# Designing a minibinder for the flagellar secretion chaperone FliS

The largely helical site on the flagellar secretion chaperone FliS poses a mixed chemical problem. Leucines and other nonpolar residues lie among arginines and acidic side chains, so a binder has to cover greasy surface without stranding the charges beside it.

Target sequence: MNPYARPAAYRESSVLTASPEQLVVMLYDGALRFLRQTEAAFGEGAWKHGGDRLTRAEAIVDELLATLNMDAGELAERLQAIYVYCKRQMIEARLERDADKLRTVIRLLDDLRDAWAQLAAGSQPGGTTPGGGGSLPPMVA

Starting binder, 83 residues in three helices: MSAEELLEALVEFAEELQELEEAAEENGEDIDDEAYAELMDQFLEIFREYRRARRRGGRRGRRREEEEEEILLEALDRLRRRR

Computed backbone of the complex, before any changes:
Amino acid sequence: MNPYARPAAYRESSVLTASPEQLVVMLYDGALRFLRQTEAAFGEGAWKHGGDRLTRAEAIVDELLATLNMDAGELAERLQAIYVYCKRQMIEARLERDADKLRTVIRLLDDLRDAWAQLAAGSQPGGTTPGGGGSLPPMVA
Amino acid sequence: MSAEELLEALVEFAEELQELEEAAEENGEDIDDEAYAELMDQFLEIFREYRRARRRGGRRGRRREEEEEEILLEALDRLRRRR
């Protein structure tokens, strides 16, 4: 028997992770995790480790910025402004070793993550959502 | 790889990330930070390829994009009001 054949309940978990909106949420979760690790490392004076984690967070934000389709109008422009602001804050946080700037980025990305998570929940079969739109994320790509 | 094949690969990495988190929770342990970082790096790499593959087919879904845009713009307006 194939050991990877799983019960239907486990399959539902796989379907949840298959949602395109959930994939974007996972990018945000990764960035947030790396940023929290950076914050902790800077608080301990572990600058090399903090710098490594910050670089990983920057790479995720760079990819999110690269997903924007500027022909998509106002959404792309507003997301771009937020991502550019976050990148600036992360650069300054690295140079000044400033945890407050990291906390600002964390709050912004966490709020955006919540918006994507709400969209992801609305895309799931059987979910109840105020938004009512079971559609793929724009990816703004 | 096609966008669909890349999406399947993304799902596999997403499942591995979830399994790592679930295992840590079940054992009462912290997530292995290095394992997480490696999986996340791979996820990001495949996501980049997926994004580029999706972009090749940019002729579809314009109406759908507009509906999703409205939802996200409202969320962004809420963020601006508070921050």

Every structure and binding change here is calculated, and none is an experimental observation. Each variant is made from the best design so far, called the parent sequence. Mutations always refer to the binder.

## M40F

What does an aromatic ring at position 40, in helix 2, do?

Prediction: M40F scores about level with the parent sequence and is not kept. Met40 lies against the target's Leu27, Gly30, Phe34 and Ile60. Phenylalanine keeps these partners and adds Met26 as the pose shifts, so the patch seems to accept either nonpolar side chain.

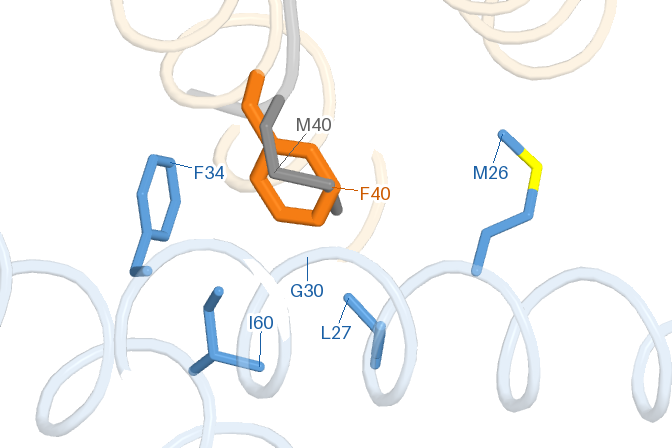
M40F beside target Met26, Leu27, Gly30, Phe34 and Ile60, with the old side chain gray, the new one orange and target residues blue. In every panel, a dashed line is a polar contact in that particular model; some don't hold up in repeat predictions, and the text doesn't count them.

## L17S, I31P, R48K and L79F

How do four mutations spread along the binder fare?

Prediction: Together they greatly destabilize the complex and are dropped. In the parent sequence, Leu17 touches target Met26, Ile31 touches target Arg33, Arg48 pairs with target Glu63, and Leu79 meets target Asp111 and Leu112. The variant cannot be placed reliably, and no single mutation can be blamed.

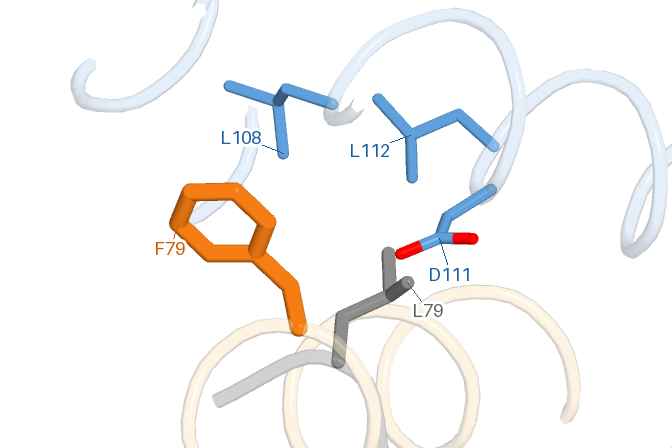
L79F with target Leu108, Asp111 and Leu112.

## F47L, R48F, E69P and L76M

What follows from changing helices 2 and 3 together?

Prediction: This variant is expected to be a much weaker binder and is discarded. The original Phe47 and Arg48 both meet target Glu63, while Glu69 and Leu76 rest against target Leu75 and Leu79, respectively. No dependable pose remains. Phenylalanine cannot replace the Arg48 salt bridge and proline may disrupt helix 3, but the effects are not separated.

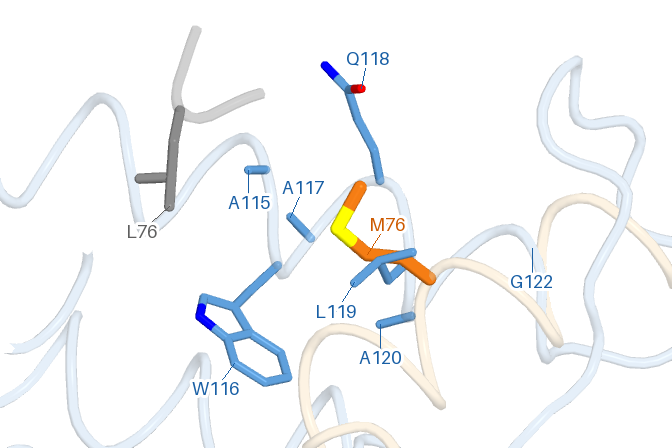
L76M, with the variant laid onto the earlier pose, beside target residues including Ala115, Trp116 and Leu119.

## L7N

How does a polar amide compare with leucine near the start of helix 1?

Prediction: L7N stabilizes the complex and joins the parent sequence. Leu7 only grazes the target's Ala18 and Leu23. In a shifted pose, Asn7 sits against target Thr17 and hydrogen-bonds to the backbone of Ala18, while binder Val11 gains contact with target Leu16 and Thr17. An amide probably suits this loop because it can satisfy an exposed backbone group, which leucine cannot.

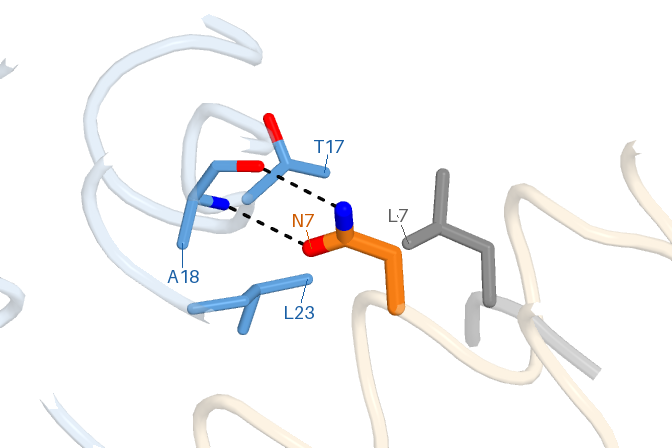
L7N with target Thr17, Ala18 and Leu23.

## E12D, A14R, L17E and Q18E

What happens when four helix 1 positions receive new charged side chains?

Prediction: The modelled interaction gets far weaker, so the parent sequence stays. Beforehand, Glu12 pairs with target Arg6 and Ala14 lies against target Met26, while Leu17 and Gln18 make little contact. The variant has no trustworthy pose. A long, charged arginine may fit poorly beside Met26, though it is not tested alone.

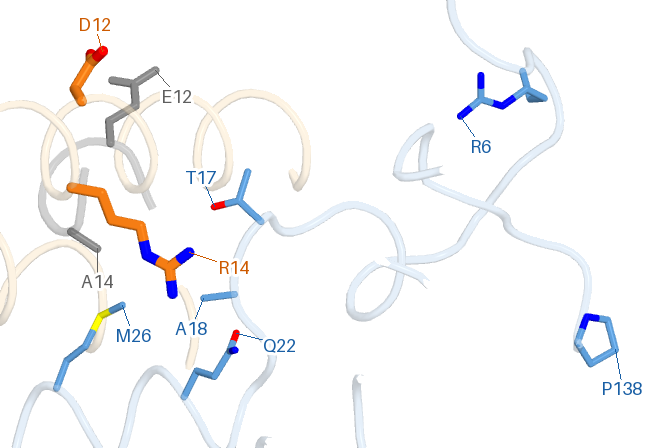
A14R and E12D with target residues including Arg6, Thr17, Ala18 and Met26.

## E34D

Does the length of the acid at position 34 in helix 2 matter?

Prediction: E34D leaves the modelled interaction essentially unchanged and is not retained. Glutamate and aspartate both form a salt bridge with target Arg53, suggesting that the flexible arginine can reach either.

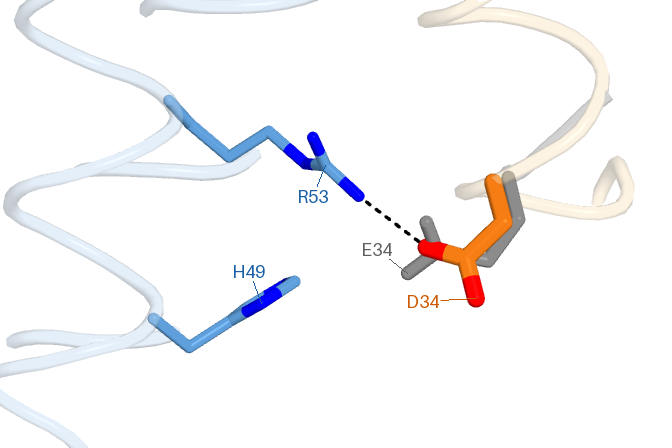
E34D with target His49 and Arg53.

## N7L, Q18E, F43E and D77E

What comes of restoring Leu7 while introducing three glutamates?

Prediction: The variant scores far below the parent sequence and is set aside. It removes the amide that bonds to target Ala18 and puts a charge where Phe43 covers target Met26 and Leu27. Both are plausible costs, but no pose is certain enough to show them. Nor is it clear whether Glu77 keeps the salt bridge from Asp77 to target Arg78.

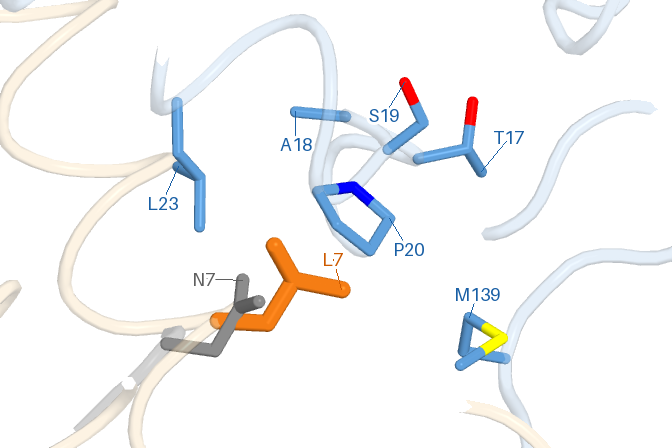
N7L with target residues including Thr17, Ala18 and Leu23.

## M40F and R80E

How does Phe40 fare alongside a charge reversal in helix 3?

Prediction: The pair is expected to make a stronger binder, and both mutations are carried forward. Phe40 covers the same target residues as methionine, although binder Phe43 loses target Leu27. Arg80 sits near the like-charged target Arg78, whereas Glu80 forms a salt bridge with it. Since M40F alone made little difference in the starting design, the reversal is the likelier cause, but it is never tested separately.

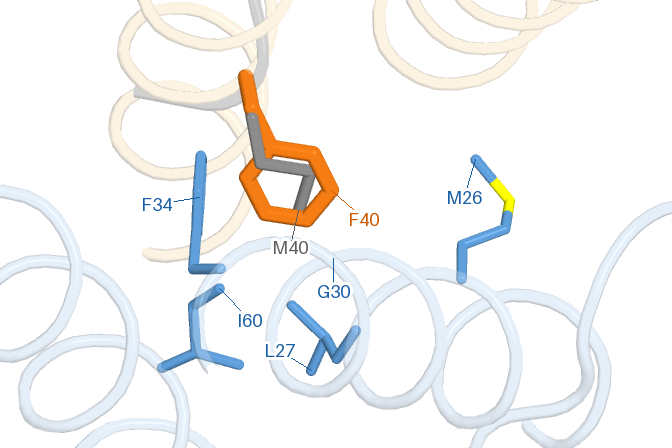
M40F with target Met26, Leu27, Gly30, Phe34 and Ile60.

## R62M

What is the effect of removing a charge from the loop between helices 2 and 3?

Prediction: R62M strongly destabilizes the complex and is rejected. Neither side chain holds a steady target contact here, so local contacts do not explain the result. Farther away, binder Asn7 loses target Thr17 and its hydrogen bond to Ala18, hinting at an indirect effect.

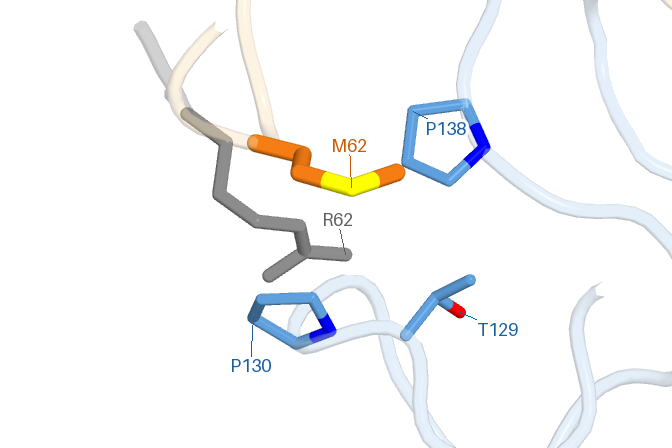
R62M with target Thr129, Pro130 and Pro138.

## D33E, R48K, E67D and L79I

What do four conservative swaps in helices 2 and 3 amount to?

Prediction: The modelled interaction gets stronger, and all four enter the parent sequence. Glu33 keeps the hydrogen bond that Asp33 makes to target Gln37 and adds a salt bridge to target Arg33, perhaps through its longer reach. Lys48 still touches target Glu63 but loses the salt bridge. Ile79, like leucine, meets target Leu108, Asp111 and Leu112, and position 67 has no lasting contact either way. The gain belongs to the group.

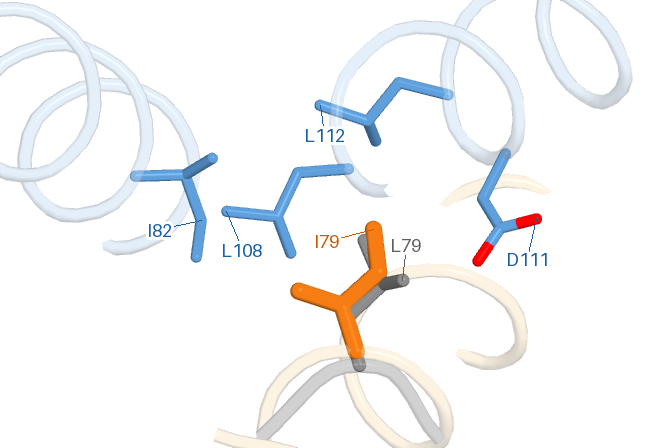
L79I with target Ile82, Leu108, Asp111 and Leu112.

## E15H, L44R, R51E and R83Q

How does the complex respond to charge changes at these four positions?

Prediction: A much weaker binder is expected, and none is kept. Leu44 lies against target Ala59, Ile60 and Glu63, but Arg44 retains only Glu63. Arg51 pairs with that glutamate and touches target Ala66 and Thr67, all of which Glu51 gives up. The contacts at positions 15 and 83 also fade as the pose moves. Lost nonpolar cover and an acid near Glu63 could both contribute.

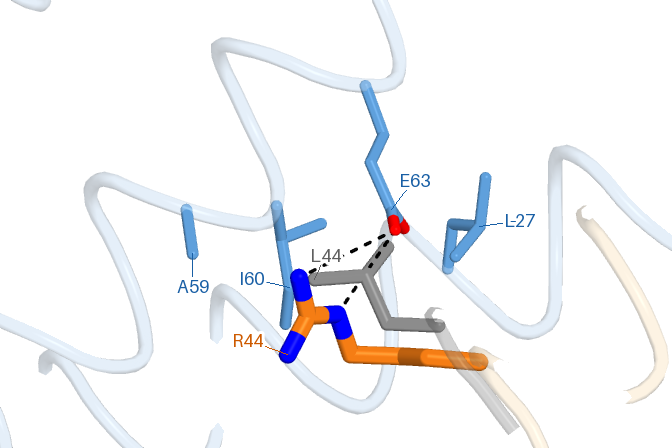
L44R with target Leu27, Ala59, Ile60 and Glu63.

## F47L and R82I

What do aliphatic side chains do at position 47 in helix 2 and position 82 in helix 3?

Prediction: The pair scores far below the parent sequence and is dropped. Leu47 keeps target Leu23 and Leu27 but loses the phenylalanine's reach to Glu63 and Thr67. Ile82 touches target Leu108, giving up the arginine's salt bridge to Asp111 along with its proximity to the like-charged Arg107. The pose shifts and binder Asn7 loses its hydrogen bond. Either mutation could be responsible.

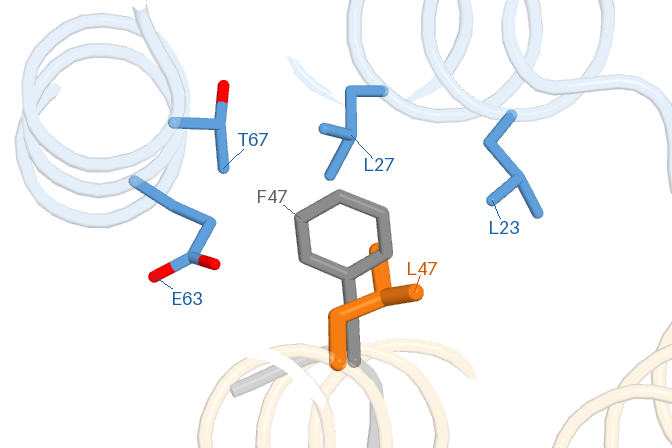
F47L with target Leu23, Leu27, Glu63 and Thr67.

## R60G

What happens when loop residue 60 loses its side chain?

Prediction: R60G neither stabilizes nor destabilizes the complex appreciably and is not adopted. Arg60 merely brushes target Asn69 and glycine makes no steady contact, so there is apparently little to lose.

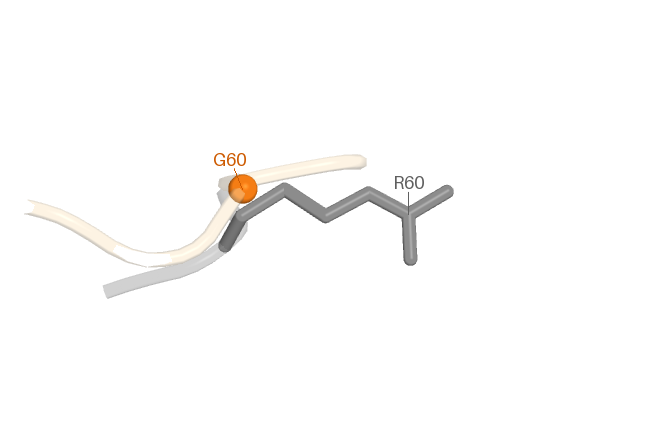
R60G, with no target residue close enough to be drawn.

## E15S, A37N, F47Q and R78L

How do three polar residues in helices 1 and 2 fare with a leucine in helix 3?

Prediction: The variant scores about the same as the parent sequence, which stays in place. Gln47 loses target Leu23 and Thr67 but keeps Leu27 and hydrogen-bonds to Glu63. Asn37 keeps target Phe34 and trades contact with Arg56 for a hydrogen bond to Gln37. Binder Glu33 loses its salt bridge and hydrogen bond, while positions 15 and 78 have little contact to lose. Gains may offset losses, and in this combination position 47 does not require a ring.

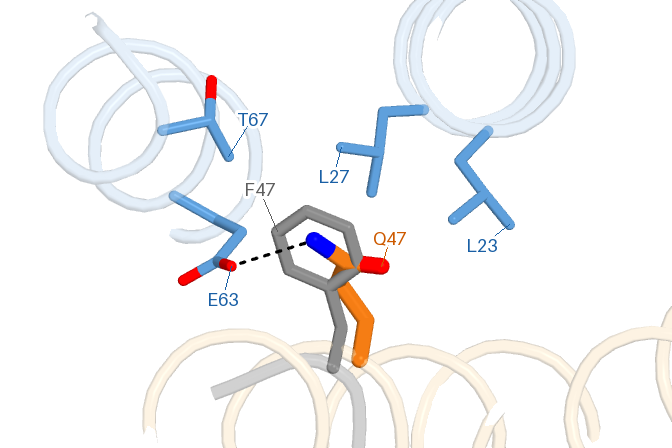
F47Q with target Leu23, Leu27, Glu63 and Thr67.

## A14I

What does a larger, branched side chain do at position 14 in helix 1?

Prediction: A14I makes the modelled interaction weaker and is left out. Both residues touch target Met26, but the pose shifts, and binder Asn7 exchanges target Thr17 and Ala18 for Leu16. The added bulk may push helix 1 out of position.

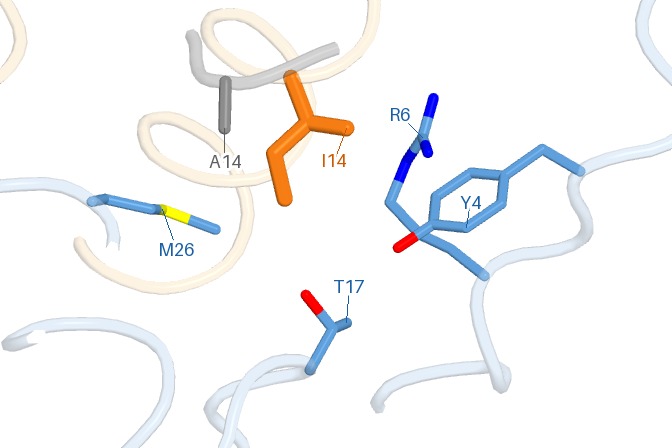
A14I, with the old binder laid onto the new pose, beside target Tyr4, Arg6, Thr17 and Met26.

## L10V and Q18R

What results from a shorter residue 10 and a positive residue 18 in helix 1?

Prediction: These mutations destabilize the complex and are not kept. Leu10 rests on target Leu23, whereas Val10 meets Met26 in an altered pose. Gln18 skims target Val140, and Arg18 finds no stable partner. Binder Val11 and Ala14 also lose contacts, suggesting that one or both mutations unseat the helix.

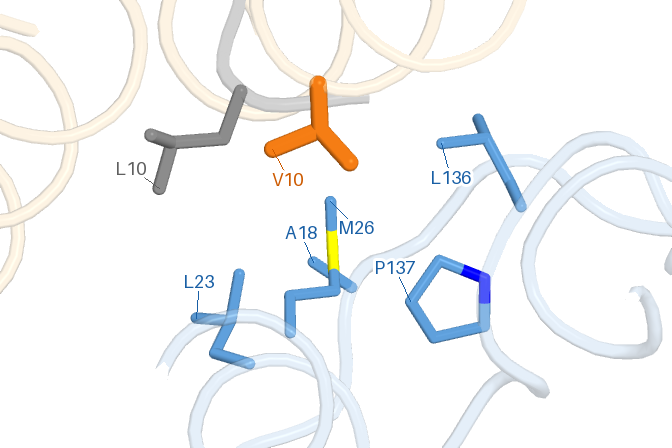
L10V with target residues including Ala18, Leu23 and Met26.

## E65G

Does the acid at loop position 65 matter?

Prediction: E65G scores roughly even with the parent sequence and is not taken up. Neither residue engages the target steadily, which fits the lack of change.

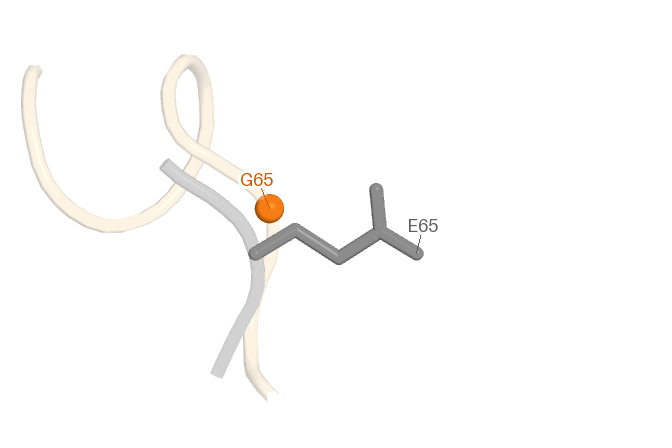
E65G, with no target residue near enough to be drawn.

## The resulting design

The best design carries L7N, D33E, M40F, R48K, E67D, L79I and R80E. It is expected to be a far stronger binder than the starting design, and its interface is modelled with confidence.

Final sequence: MSAEELNEALVEFAEELQELEEAAEENGEDIDEEAYAELFDQFLEIFKEYRRARRRGGRRGRRREEDEEEILLEALDRIERRR

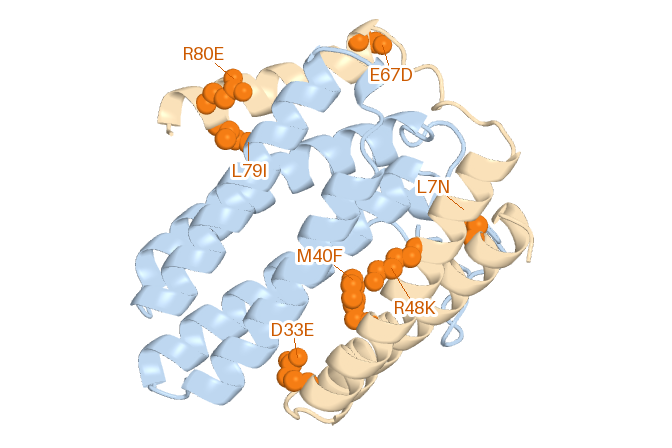
The whole final complex, with the target pale blue, the binder pale orange and side chains that differ from the start as orange spheres.

## What FliS asks of a binder

The predictions favor a nonpolar face on helix 2, where binder Phe40, Phe43, Leu44 and Phe47 together cover target Leu23, Met26, Leu27, Phe34 and Ile60. Methionine also serves at 40, and glutamine is tolerated at 47 in one combination. On helix 3, binder Ile71, Leu72, Leu76 and Ile79 cover a leucine-rich surface that includes target Leu75, Leu112 and Leu119.

Around these patches, the favored design matches charges. Binder acids at 33, 34 and 41 meet target Arg33, Arg53 and Arg56, and those at 77 and 80 meet target Arg78. Binder Arg51 pairs with target Glu63, and Arg82 with target Asp111. Loop residues Arg62 and Arg64 both reach target Glu21 in the final model.

On helix 1, the predictions favor asparagine at 7 to bond with the backbone of target Ala18, and a small residue at 14. They argue against bulk at 14 and against replacing Arg62 with methionine, though loop positions 60 and 65 accept glycine. More tentatively, since these changes come only in groups, they discourage charges at 43 or 44, an acid at 51, leucine at 47 and proline within helix 3.